# Reading the interface between a minibinder and a GIY-YIG domain protein

Our target is a GIY-YIG domain-containing protein from Pseudomonadota: MDCIVYVLGSLSDGRGRTYVGWTLDLDRRLARHNAGTGAKSTRGHMWSVLHVERFATRSAAMSREWHLKRDRAFRKTLVTAMRAAVVPKCDTPALPS

Our starting design is a minibinder of 74 residues: QNPGAIEPLRFRVRDGDRELTIDGTRWVSMSGIARVLAHVTDRRGKPSIHQYRIRPEASDEEVQRYVARRLLAQ

The two are predicted to dock like this:
Amino acid sequence: MDCIVYVLGSLSDGRGRTYVGWTLDLDRRLARHNAGTGAKSTRGHMWSVLHVERFATRSAAMSREWHLKRDRAFRKTLVTAMRAAVVPKCDTPALPS
Amino acid sequence: QNPGAIEPLRFRVRDGDRELTIDGTRWVSMSGIARVLAHVTDRRGKPSIHQYRIRPEASDEEVQRYVARRLLAQ
């Protein structure tokens, strides 16, 4: 089972926001953030995944989360890339079976 | 692919004078929903981020062809 460190992005009024977290289930966690039940700082915004990293242990994931929260330069690069792409607000049709 | 798995998916796309480098990651949630996150760099070095839903059992080749098709349609 992988521990997942993630960076979310949101665009509002031309401004980019990021949120850093970790989880065992990224899709469930993202759904909670987008439903307004994930965290106070994520309420009222639509979030997309900008970055993911996997770790074998919670301790490693928590340590990486701490460093990413402090790495403004890296998070700014993610916002720049987010602005350059079409960022979906909801799921598009899946790859056909 | 097992639920919770996260795997790298790195490849390049060439079509005429377009050249894209994809530094991607595919994963399957605990509920079985699978996605690929593509960090794309064009030949001038301009970055972009794209995300697509995929079948969890899709091969890397199937995902690469799908992502390539979606990126080239832009």
């Amino acid at each position: 089972m992988d521990c997942i460190v993630y960076v979310l992005g949101s665009l509002s009024d031309g401004r980019g926001r990021t949120y850093v977290g970790w989880t065992l289930d990224l899709d469930r966690r993202l759904a909670r953030h987008n439903a307004g039940t994930g965290a106070k700082s994520t309420r009222g915004h639509m979030w997309s995944v900008l970055h993911v990293e996997r770790f074998a242990t919670r301790s490693a994931a928590m340590s990486r989360e701490w460093h990413l929260k402090r790495d403004r330069a890296f998070r700014k690069t993610l916002v720049t890339a987010m602005r350059a792409a079409v960022v979906p607000k909801c799921d598009t049709p899946a790859l056909p079976s | 692919q097992n639920p919770g798995a996260i795997e790298p998916l790195r490849f390049r796309v060439r079509d005429g004078d377009r050249e894209l480098t994809i530094d991607g990651t595919r994963w399957v949630s605990m509920s079985g929903i699978a996605r690929v996150l593509a960090h794309v760099t064009d030949r001038r070095g301009k970055p972009s981020i794209h995300q697509y839903r995929i079948r969890p059992e899709a091969s890397d080749e199937e995902v690469q062809r799908y992502v390539a098709r979606r990126l080239l349609a832009q």

The site centres on a target strand running from V49 to F55, which meets binder residues I6, T25, L37 and H39. Nearby, target D25, L26 and D27 face binder W27, S29, M30 and R35. Binder P47 through H50 lie against the target's helical stretch around A81.

Every structure here is a computer model, and every effect on binding is a judgment computed from the modelled interface, with nothing measured. Each step makes substitutions in the best binder so far, which we call the parent.

## Step 1: L37S

We begin with L37S, on the binder's third strand, where leucine rests against target V49, L50 and H51. The substitution is predicted to be very harmful, and we keep the parent. With serine, the binder can no longer be placed reliably on the target. A small polar side chain probably cannot replace leucine's nonpolar bulk.

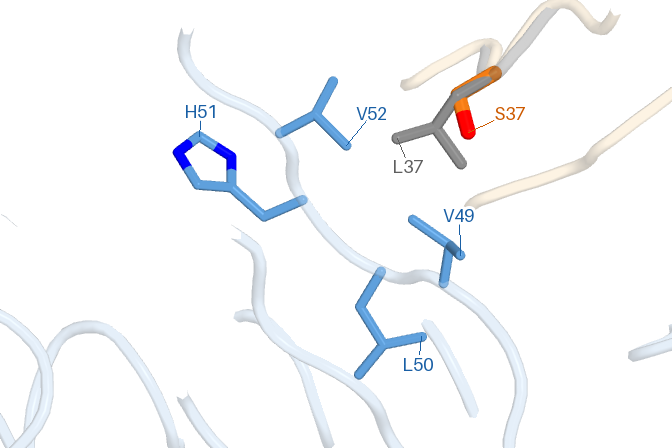
L37S is laid onto the parent's pose beside target V49, L50, H51 and V52, with the old side chain gray, the new one orange and target residues blue. These views use one predicted model apiece and draw its polar contacts as dashes; a bond that most other predictions lack is treated as absent in the text.

## Step 2: H39V and I54V

Next come H39V and I54V. The histidine, also on the third strand, hydrogen-bonds to the backbone of target L50, while the loop isoleucine grazes target L95. Predicted affinity is far lower, so neither is kept. No dependable binding arrangement emerges. Valine's side chain cannot hydrogen-bond, which may matter at position 39, but we cannot separate the two substitutions.

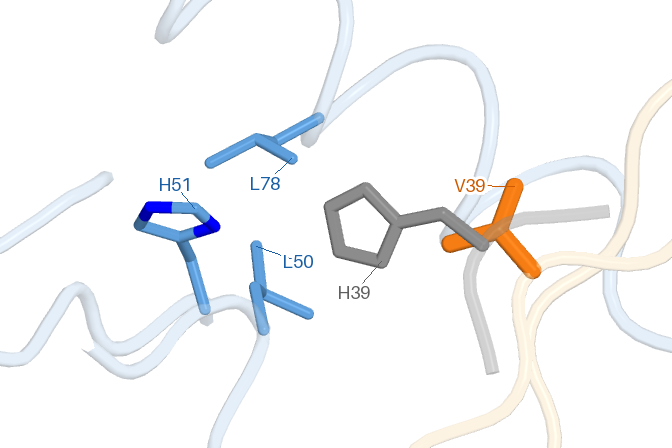
H39V is shown with target L50, H51 and L78.

## Step 3: Y66V

Y66V replaces a tyrosine on the binder's helix that leans on target L95. This is predicted to be harmless but brings no gain, and the parent stays. Valine makes no lasting contact, suggesting that this touch on the target's tail contributes little.

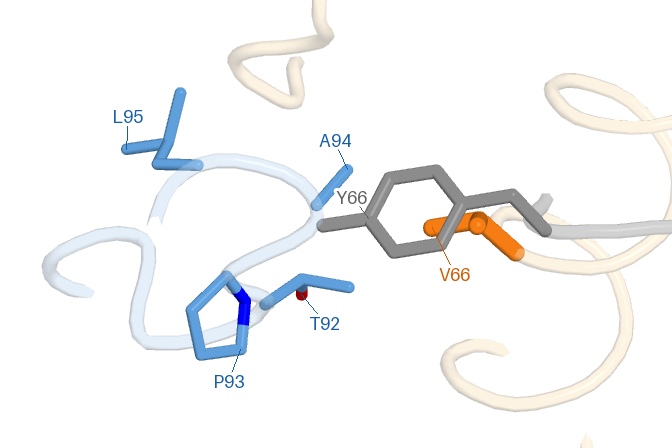
Y66V appears beside target T92, P93, A94 and L95.

## Step 4: H39K

With H39K we return to the histidine that bonds to the backbone of target L50. Predicted affinity is about the same, and we retain histidine. Lysine lies against target H51 and hydrogen-bonds to it, while binder M30 picks up target M1. Apparently another polar interaction can stand in for the original bond.

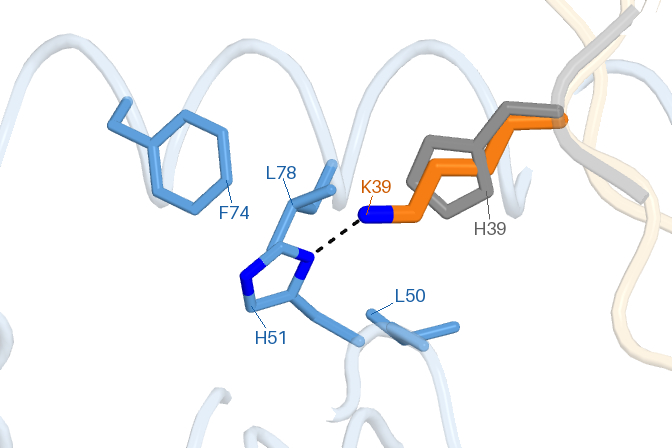
H39K is drawn with target L50, H51, F74 and L78.

## Step 5: N2P and K46R

Now consider N2P and K46R. The asparagine, in the binder's opening loop, has no regular partner, and the lysine, on the fourth strand, just brushes target A84. The pair is predicted to be helpful, and this design becomes the parent.

Neither new residue holds a contact with the target, although binder E7 gains a salt bridge to target R54. Proline may restrain the opening loop, but the effect seems indirect and we cannot credit either substitution alone.

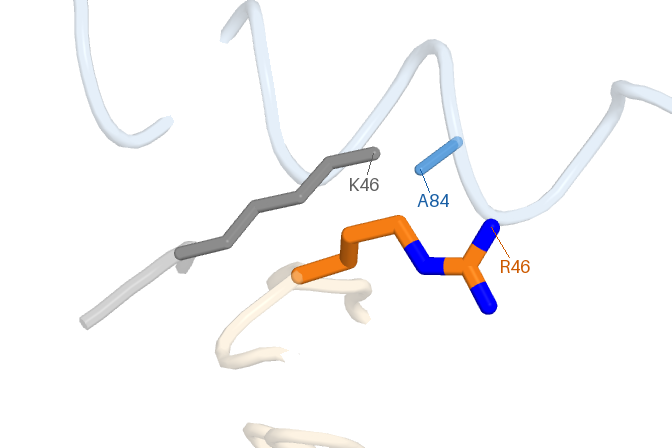
K46R is shown near target A84.

## Step 6: M30Q

M30Q changes a loop methionine that sits against target D25. Predicted affinity is lower, so methionine stays. Glutamine still meets D25, and binder Y66 gains contact with target L95. However, binder E7 loses its bridge to target R54, and binder W27 parts from target V49. Perhaps the less polar methionine seats this region better.

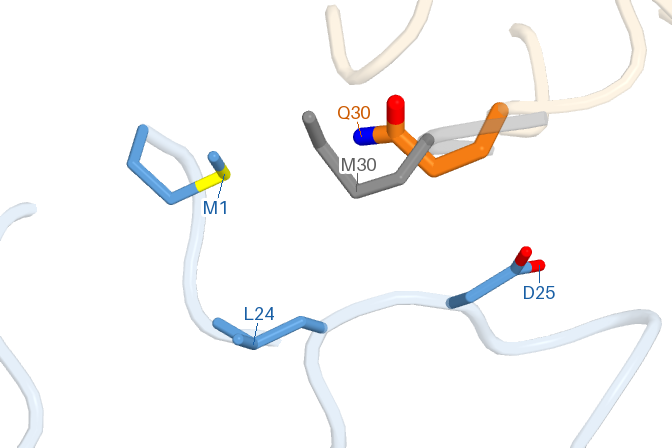
M30Q appears with target M1, L24 and D25.

## Step 7: T25V and L37R

This step combines T25V, at a second-strand threonine touching target V52, with L37R, at the leucine covering target V49 through H51. Together they are predicted to be very harmful and are dropped. The binder's placement becomes too uncertain to read contacts. Given the serine result, a charge on leucine's largely nonpolar patch is a plausible cause, though T25V may contribute.

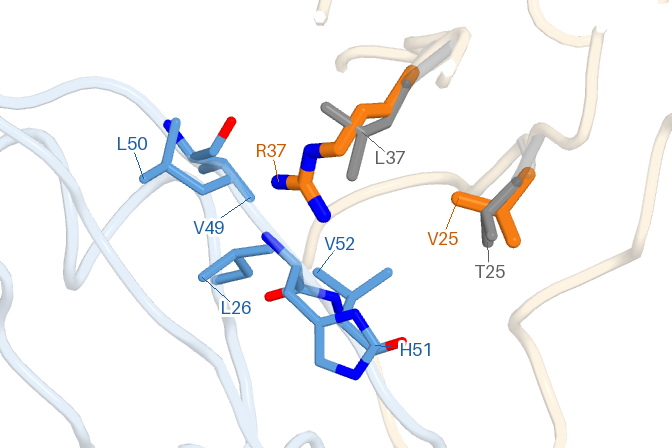
L37R and T25V are laid onto the parent's pose beside target L26, V49, L50, H51 and V52.

## Step 8: H50N

H50N alters a histidine on the binder's fourth strand that contacts target A85. It is predicted to be harmful, and the parent stands. Asparagine only skims target A85 and V86, so the smaller side chain probably gives up useful surface that the ring supplies.

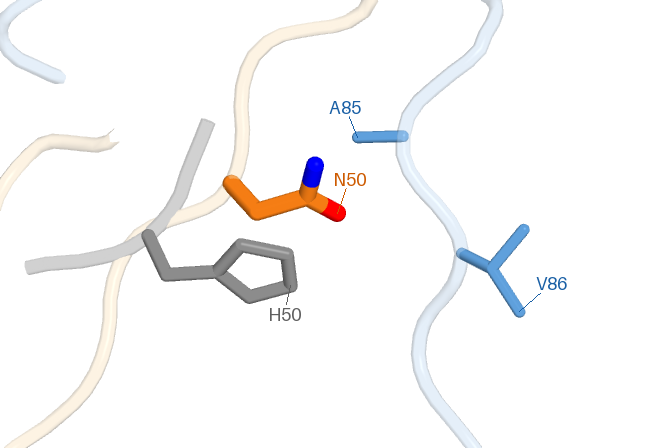
H50N is drawn beside target A85 and V86.

## Step 9: R26P

R26P replaces an arginine on the binder's second strand that has no consistent contact with the target. Predicted affinity is much higher, and we have a new parent.

Proline nestles against target R54 and hydrogen-bonds to it through its own backbone. The binder shifts, and its opening loop settles differently. Binder P2 reaches target R64, binder A5 meets target F55, and binder I6 pairs backbone to backbone with R54. In exchange, I6 gives up target I4 and its earlier bond to R54, and binder E7 loses its salt bridge.

Why might this work? Proline restricts the backbone and may hold its carbonyl where R54 can reach it. Removing a positive charge near a target arginine could also help.

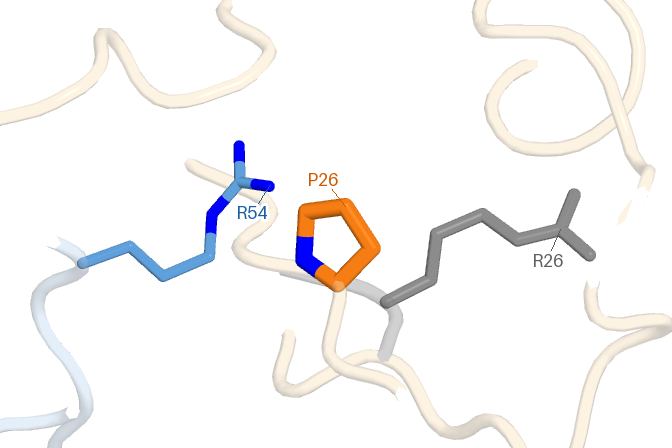
R26P is shown with target R54.

## Step 10: G4V and T25E

Here G4V changes a loop glycine lightly touching target R54, F55 and A56, and T25E changes the threonine now against target V52 and R54. Predicted affinity falls, and we discard the pair.

Glutamate keeps V52 and forms a salt bridge with R54, while valine just grazes F55. Binder P3 takes over target R64 from binder P2 and also meets target F55 and A60. These gains do not explain the decline, though losing glycine's flexibility might.

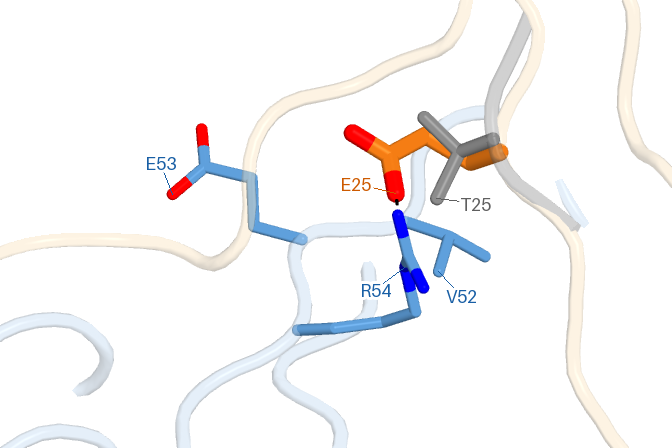
T25E appears alongside target V52, E53 and R54.

## Step 11: P26R and M30E

P26R replaces the proline engaging target R54. M30E replaces the methionine that touches target M1 and D25 and bonds to D25 through its backbone. The combination is predicted to be very harmful, so the parent remains.

Arginine finds no stable partner, the binder shifts, and the opening loop loses the contacts it gained in step 9. Glutamate also sits close to the negative D25. Both the reversal and charge repulsion probably count.

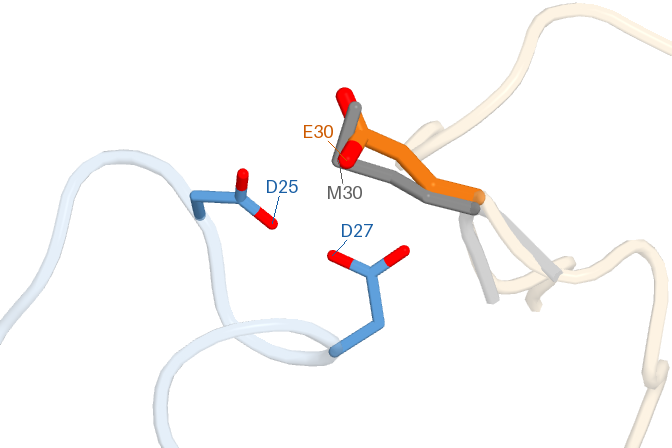
M30E is shown near target D25 and D27, with the parent laid onto the new pose.

## Step 12: A5L and R35Q

A5L enlarges a loop alanine resting on target F55, and R35Q replaces a third-strand arginine salt-bridged to target D27. The pair is predicted to be harmless, with no clear advantage, and is not carried forward.

The binder shifts, leucine touches target E53 and F55, and glutamine hydrogen-bonds to D27. Binder T25 also bonds to the backbone of target V52. The salt bridge may be dispensable, or gains and losses may cancel.

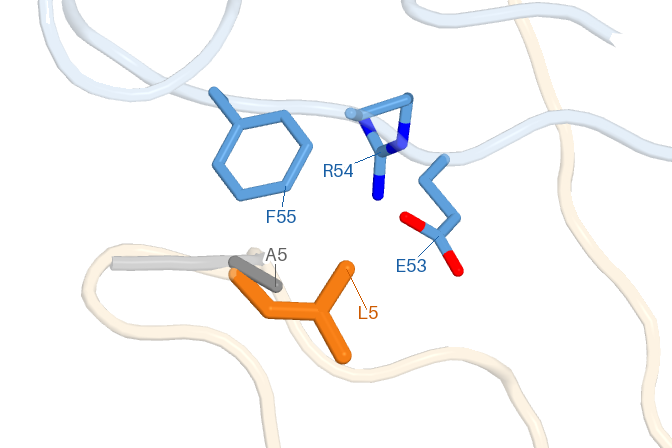
A5L is drawn with target E53, R54 and F55.

## Step 13: S29V

S29V changes a second-strand serine lying against target D27. Predicted affinity is lower, and we keep serine. Valine still touches D27, but binder W27 loses its hydrogen bond to that aspartate, and binder P26 no longer presses against target R54. A branched, nonpolar group may fit poorly beside the acid and unsettle its neighbours.

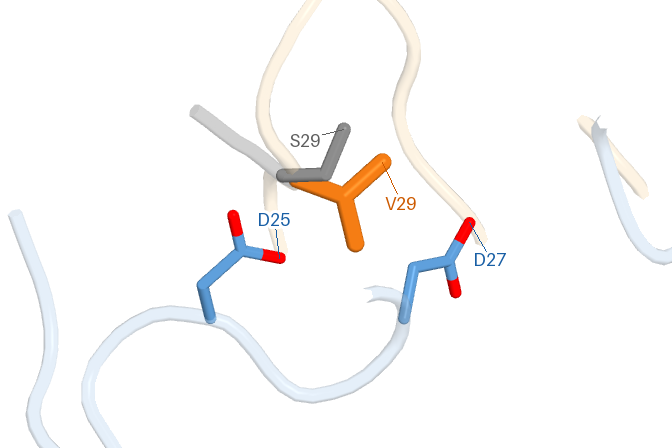
S29V appears beside target D25 and D27.

## Step 14: G4H and L37W

G4H replaces the glycine skimming target R54 through A56, and L37W replaces the leucine now on target V49, H51 and V52. They are predicted to be very harmful together, and neither is retained.

Histidine only brushes target F55 and A60, while tryptophan spreads across V49 through V52. Despite some new contacts elsewhere, binder W27 loses target V52, binder H39 loses its bond to target L50, and binder I49 loses target A81. The large ring may wedge the surfaces apart, although G4H could share responsibility.

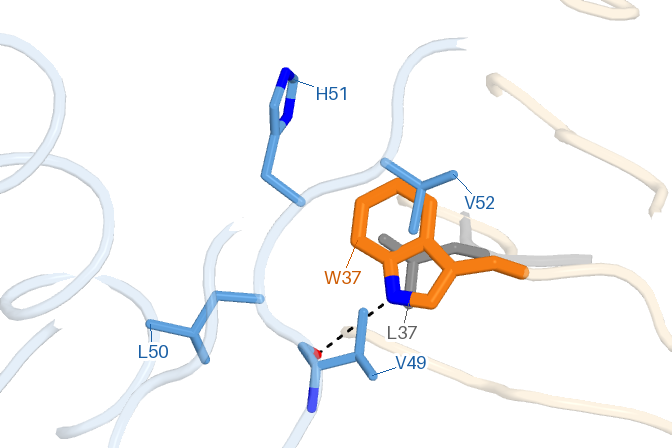
L37W is shown against target V49, L50, H51 and V52.

## Step 15: T25S and P26R

T25S and P26R change neighbours that both touch target R54, with threonine also covering target V52. Predicted affinity drops sharply, leaving the parent in place.

Serine scarcely reaches V52, and arginine has no settled contact. The binder shifts, its I6 returns to target I4, and the opening loop again loses its step 9 contacts. This repeated pattern points toward P26R, with a possible added cost from threonine's missing methyl group.

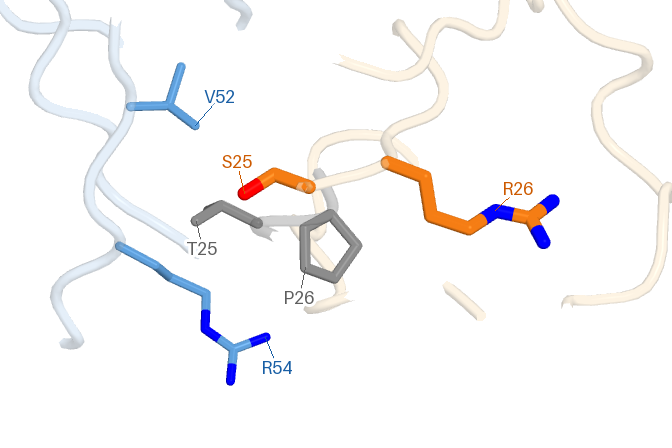
T25S and P26R are drawn with target V52 and R54.

## Step 16: E7H and L37E

E7H changes a loop glutamate now only glancing off target R54, and L37E changes the leucine over target V49, H51 and V52. The pair is predicted to be very harmful and is set aside. The modelled complex is too uncertain to interpret. Burying a charge at position 37 is the likelier problem, but this step does not isolate it.

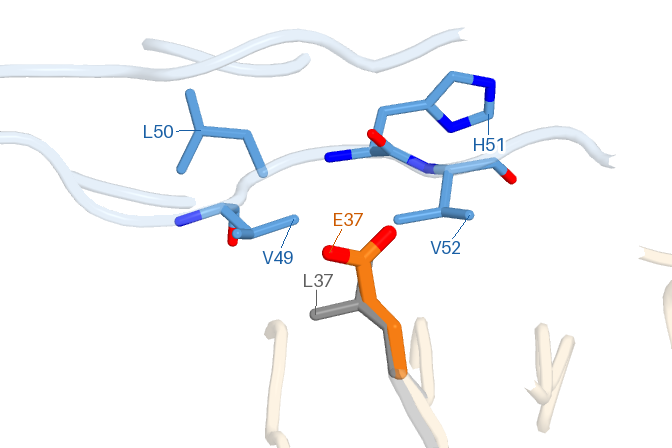
L37E is laid onto the parent's pose beside target V49, L50, H51 and V52.

## What this target wants from a binder

The best design comes from step 9 and carries N2P, R26P and K46R. Its modelled interface is confident, and its predicted affinity is much higher than that of the start.

Here is its sequence: QPPGAIEPLRFRVRDGDRELTIDGTPWVSMSGIARVLAHVTDRRGRPSIHQYRIRPEASDEEVQRYVARRLLAQ

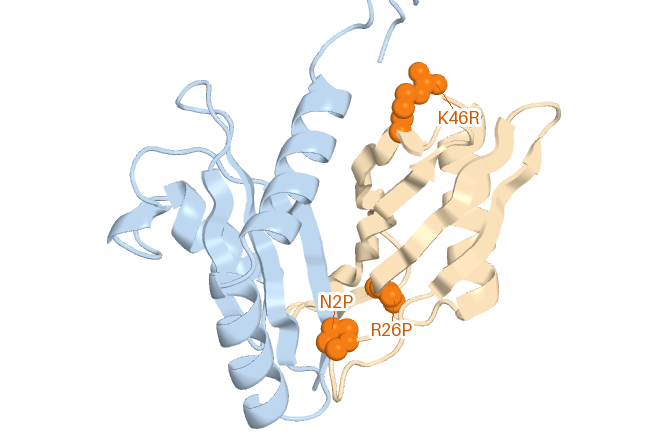
The whole final complex shows the target in pale blue and the binder in pale orange, with side chains that differ from the start as orange spheres.

The predictions favor close coverage of the target strand from V49 to F55. At one end, they favor a medium-sized hydrophobic residue, leucine, at binder position 37, since every design with a small polar, charged or bulky replacement fares far worse. Binder position 39 accepts histidine or lysine, both able to hydrogen-bond. At the other end, they favor proline over arginine at binder position 26, with binder P2, A5, I6 and T25 gathered around target R54 and F55.

Beside target D25 and D27, the predictions prefer small, polar serine at binder position 29 and methionine at 30. Binder W27 covers target I4, L26 and V52, and binder P47 and I49 meet target A81, though these positions are never varied. At binder position 50, histidine does better than asparagine.

Finally, the predictions argue against valine at binder position 29, glutamine and probably an acid at 30, and extra bulk that adds local contact while displacing the rest of the interface.